# Fitting a nanobody to the edge of a racemase family protein

How does a binder grip a surface where much of the available chemistry is backbone? The target is an aspartate/glutamate racemase family protein from Phaeobacter inhibens. The site combines helix ends, loops and a short stretch of strand, with a histidine and an aspartate near several nonpolar side chains. A nanobody has to cover the greasy parts while offering partners to the polar groups it takes out of water.

Every structure and binding outcome here is computed, not measured.

Target sequence: MTLSRPTRRVAGILGGMGPEATILLQQRLLQTVAARDDADHLPLLIDMNPHVPSRIAHLIEGGGANPGPTLAEMAGRLVGAGATALAMPCNTAHHYAPFITEASAVPLLNMVDLSLDVAARHLLRGSKVGILASPAVKLAGVFDAPLNVTGLSALWPKNTNRMLDAIKMVKATGPVPEAREILSKAAEDLCRNGADLLIVACSEFSLMAGDLNASVPIIDTVDVLAAAIHDHIKNEAS

Starting nanobody: DVQLQASGGGSVQAGGSLRLSCVASQNIFTKSNVGWYRQVPGSQRERVALIGSKGTEYAGSVEGRFTISRDNAKNSIYLQMNNLKPEDSAVYYCRAFYRRYYWGQGTQVTVSS

Residues are numbered sequentially along each chain, not by an antibody scheme. All mutations are in the binder.

## 1. What does K31S do in CDR1?

It is predicted to impair binding. The binder's K31 forms a hydrogen bond with the target's N213, and with serine the nanobody can no longer be placed reliably. Serine may be too short to reach that loop. K31 stays.

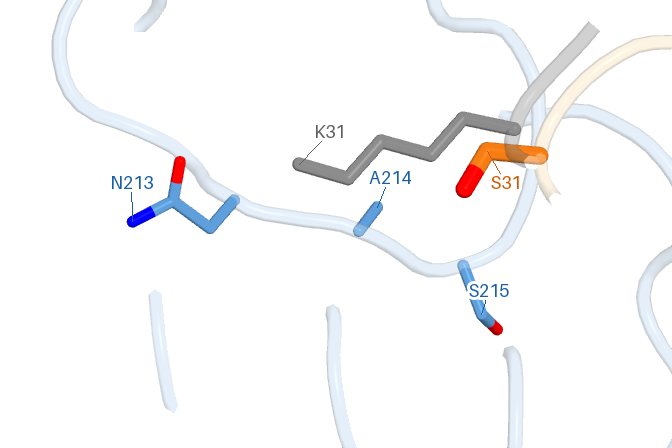
K31S beside target N213, A214 and S215, with the old side chain gray, the new one orange and the target's residues blue. Here and below, any dashes link polar atoms that lie close in one sampled model; some don't hold up in repeat predictions, and the text doesn't count them.

## 2. How do G55P and Y98T fare together?

The pair is predicted to bind worse and is dropped. Binder G55 only grazes target L124. Binder Y98, in CDR3, lies against target V216 and P217, hydrogen-bonds to the backbone of A214, and pairs its own backbone with that of I218. The variant's position is uncertain. Losing the ring or stiffening CDR2 with proline could each be responsible.

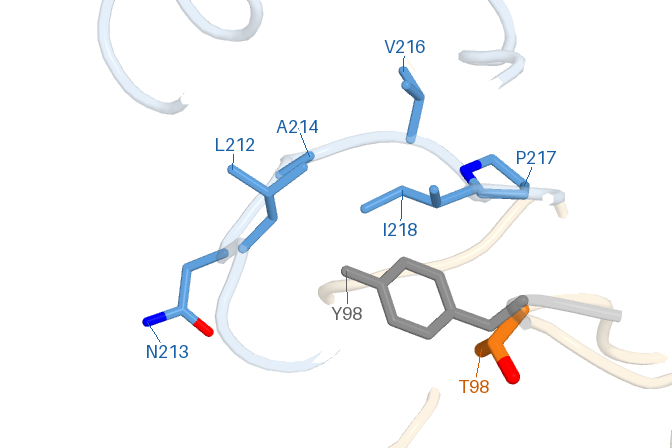
Y98T with target L212, N213, A214, V216, P217 and I218.

## 3. What follows from K54Y with Y98I?

Predicted binding is worse, so the starting design stands. Binder K54 makes a salt bridge with target D196, which neutral tyrosine cannot reproduce. Isoleucine keeps position 98 hydrophobic but has no hydroxyl to offer target A214. No dependable complex emerges, and this round cannot separate the two effects.

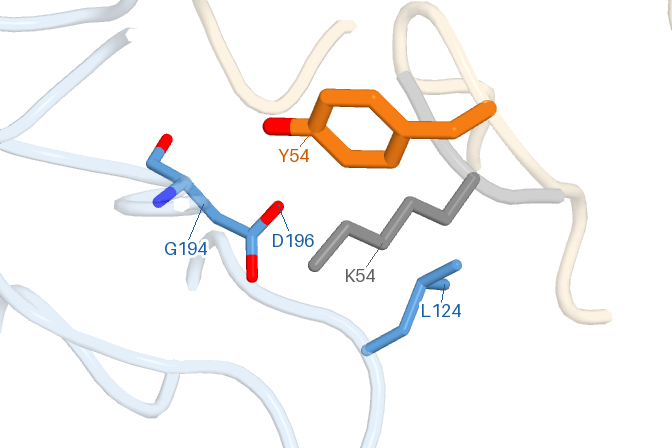
K54Y, laid onto the earlier design's pose, with target L124, G194 and D196.

## 4. What happens with L50P and F97S?

These mutations are predicted to impair binding, and neither is kept. Binder L50 rests on target L123 and L124, while binder F97 covers target H122, P217 and I219. The new contacts cannot be read with confidence. Serine removes a broad nonpolar face, and proline may distort the backbone, so either could contribute.

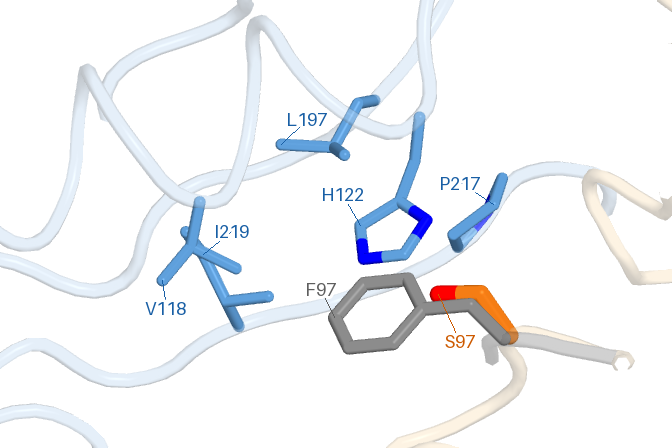
F97S, laid onto the earlier design's pose, with target V118, H122, L197, P217 and I219.

## 5. How does Y101F compare?

The variant is predicted to bind worse and is set aside. Binder Y101 both leans on target H122 and hydrogen-bonds to it. Phenylalanine keeps the ring without the hydroxyl, and the model finds no trustworthy placement. One inference is that an aromatic ring here, if present, benefits from a polar anchor.

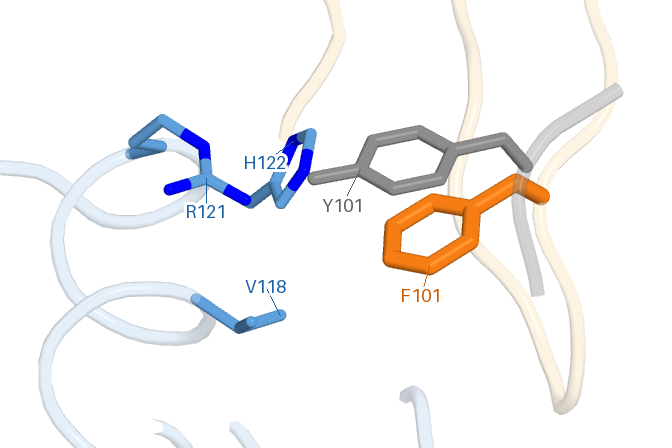
Y101F with target V118, R121 and H122.

## 6. What is the effect of T30N plus R99W?

Together they are predicted to impair binding, leaving the start as the best design so far. Binder T30 only brushes target S215. Binder R99 hydrogen-bonds to the backbones of target A209 and L212 and lies along G210 and I218. Arginine can donate to several carbonyls at a helix end, which tryptophan cannot match. That is a plausible cause, but the variant has no reliable binding mode and T30N may also matter.

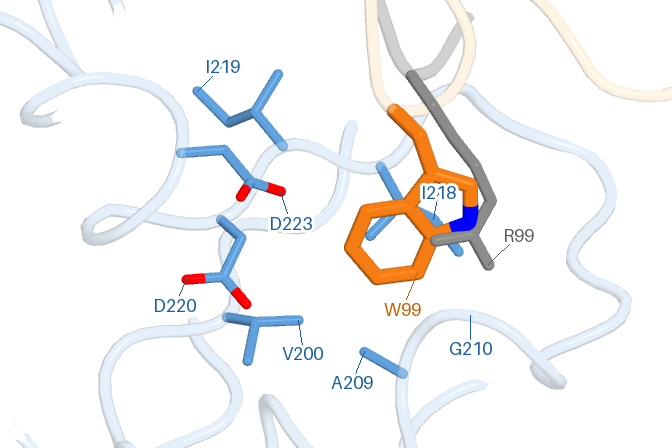
R99W with target residues including A209, G210, I218 and D220.

## 7. What does S53K do in CDR2?

It is predicted to improve binding and is carried forward. Binder S53 makes marginal contact with target D196, whereas lysine just reaches target S215 and V216. Such light contacts do not explain the gain, though an added positive charge near the aspartate may help.

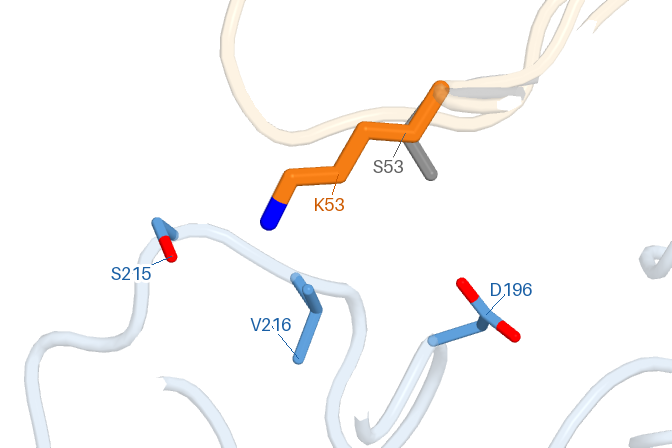
S53K with target D196, S215 and V216.

## 8. How does the design respond to N33S?

It is predicted to bind far better and becomes the best design so far. Asparagine and serine both sit against target H122 and hydrogen-bond to its backbone. The differences appear elsewhere: binder Y98 gains packing with target A214, and binder F97 loses it with target V118. The smaller side chain may make the same bond while letting the nanobody settle more favorably.

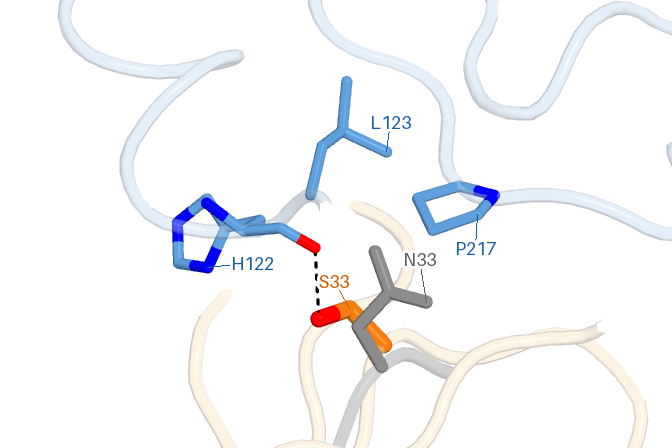
N33S with target H122, L123 and P217.

## 9. What about the neighboring S32A?

Predicted binding is about the same, so S32 is retained. Serine and alanine each only skim target P217, which suggests that this hydroxyl contributes little to the interface.

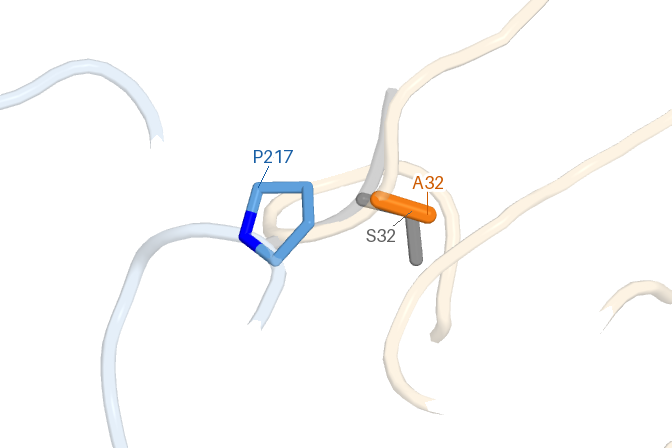
S32A with target P217.

## 10. What does K54Y do on its own?

The mutation is predicted to impair binding. In the best design so far, K54 lies against target D196, forms a salt bridge with it and hydrogen-bonds to the backbone of target G194. Tyrosine still touches D196 but loses both polar interactions. Lysine's charged tip therefore seems to matter more than contact alone, and K54 stays.

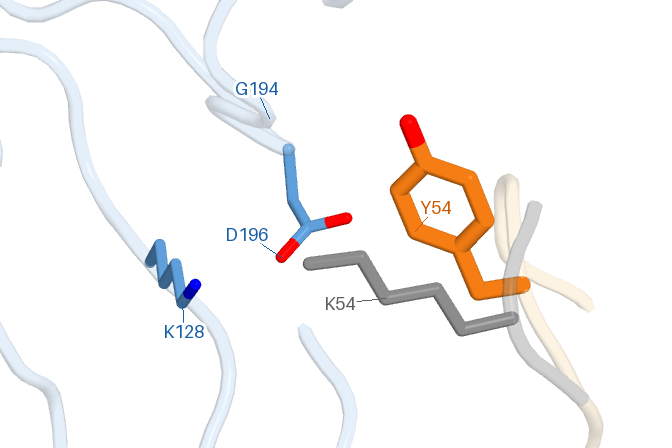
K54Y with target K128, G194 and D196.

## 11. How does S33T fare?

This variant is predicted to bind far worse, and serine remains. Threonine preserves both the contact with target H122 and the bond to its backbone. However, binder Y98 loses its packing with target A214, while binder K53 gains packing with target V216. Of the three residues tried at position 33, only the smallest comes with that Y98 contact, suggesting that there is little room even for an extra methyl group.

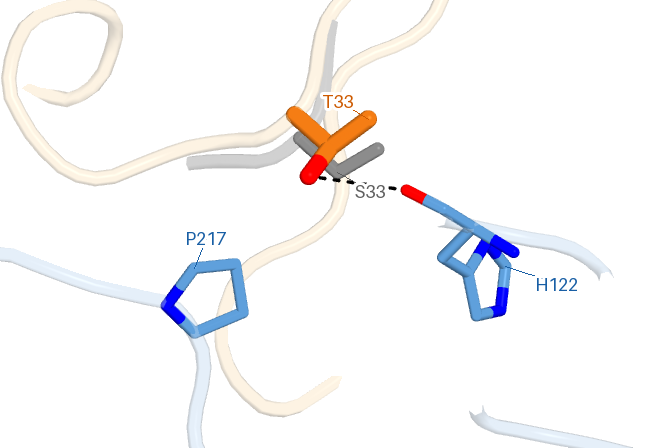
S33T with target H122 and P217.

## 12. What comes of T30S with G52I?

The pair is predicted to improve binding, and both are kept. Position 30 makes only slight contact with target S215 before and after. Binder G52 scarcely reaches target L124, but isoleucine nestles against it. Meanwhile, binder E57 loses a hydrogen bond to the backbone of target R125. Covering the leucine is a likely source of the gain, although neither mutation is tested alone.

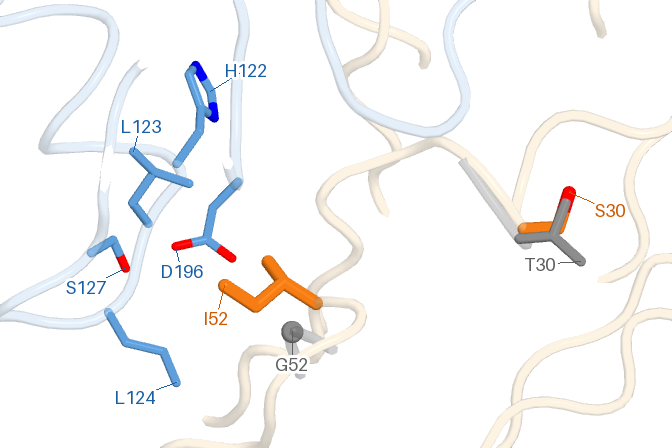
G52I and T30S with target H122, L123, L124, S127 and D196.

## 13. What do F97Y and R99Q do in CDR3?

They are predicted to impair binding greatly and are discarded. F97 contacts target H122, P217 and I219, and R99 bonds to the backbones of target A209 and L212. The variant cannot be positioned with confidence. Tyrosine may push a hydroxyl into a largely nonpolar patch, while glutamine is shorter than arginine and uncharged. Either or both could explain the loss.

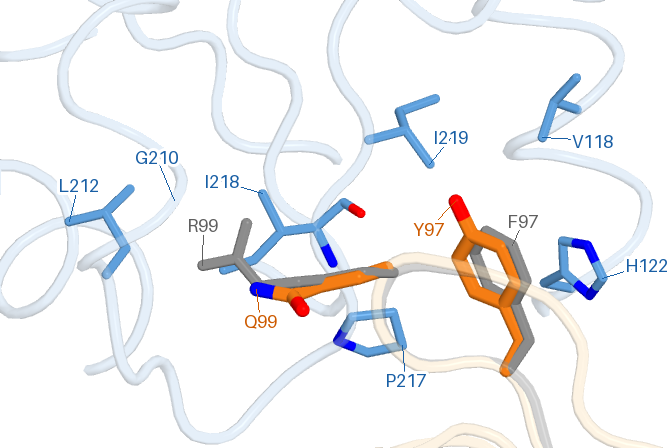
F97Y and R99Q, laid onto the earlier design's pose, with target residues including H122, G210, L212, P217 and I219.

## 14. What results from V34S with Y101P?

The design is predicted to bind better, and both mutations are adopted. Position 34 has no consistent contact with the target in either form. Proline gives up Y101's hydrogen bond and packing with target H122, while binder K54 gains contacts with target L124 and S127. An indirect change in loop shape is possible, but neither mutation can be credited alone. Despite round 5, the tyrosine's hydrogen bond appears dispensable in this setting, where the whole ring is gone.

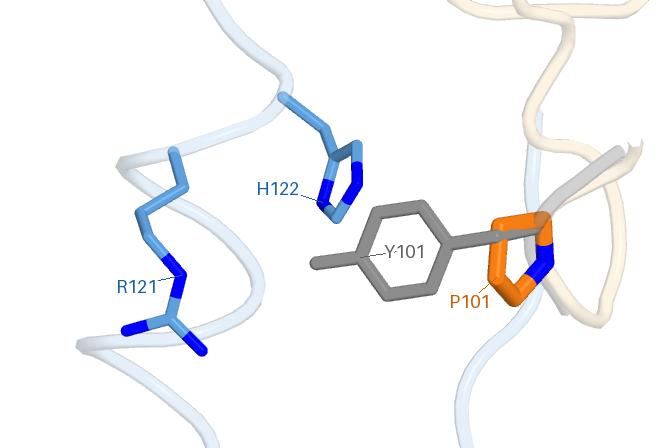
Y101P with target R121 and H122.

## The resulting design

The best design overall comes from round 14 and carries T30S, N33S, V34S, G52I, S53K and Y101P. It is predicted to bind far better than the start, and its interface is modelled with confidence.

Final sequence: DVQLQASGGGSVQAGGSLRLSCVASQNIFSKSSSGWYRQVPGSQRERVALIIKKGTEYAGSVEGRFTISRDNAKNSIYLQMNNLKPEDSAVYYCRAFYRRPYWGQGTQVTVSS

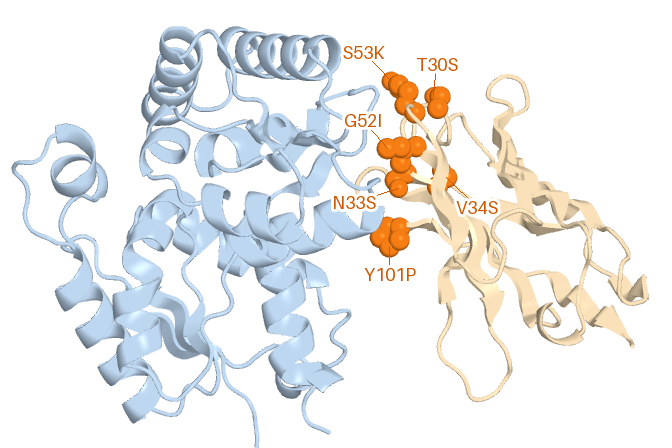
The whole final complex, with the target pale blue, the binder pale orange and side chains that differ from the start as orange spheres.

## What this target wants from a binder

The predictions favor a CDR3 that combines aromatic cover with backbone recognition. Binder F97 covers target H122, P217 and I219, Y98 lies along the target's stretch from A214 to I218, and R99 bonds to the backbones of target A209, G210 and L212. Every variant altering these three is predicted to bind worse, though each carries a pair of mutations.

Beside target H122, the clearest preference is for a small hydrogen-bonding serine at binder position 33. Binder R95 also bonds to that histidine, and R47 to the backbone of target R121, but neither is varied.

Over target L123 and L124, the favored design places nonpolar L50 and I52. Long lysines suit the polar surroundings: binder K31 reaches target N213, K53 bonds to target S215 in the final complex, and K54 pairs with target D196.

The predictions argue against asparagine or threonine at 33, shortening K31 to serine, trading K54's charge for a ring, or disturbing positions 97 to 99. At 101, they disfavor removing only the hydroxyl, yet accept proline when it comes with S34.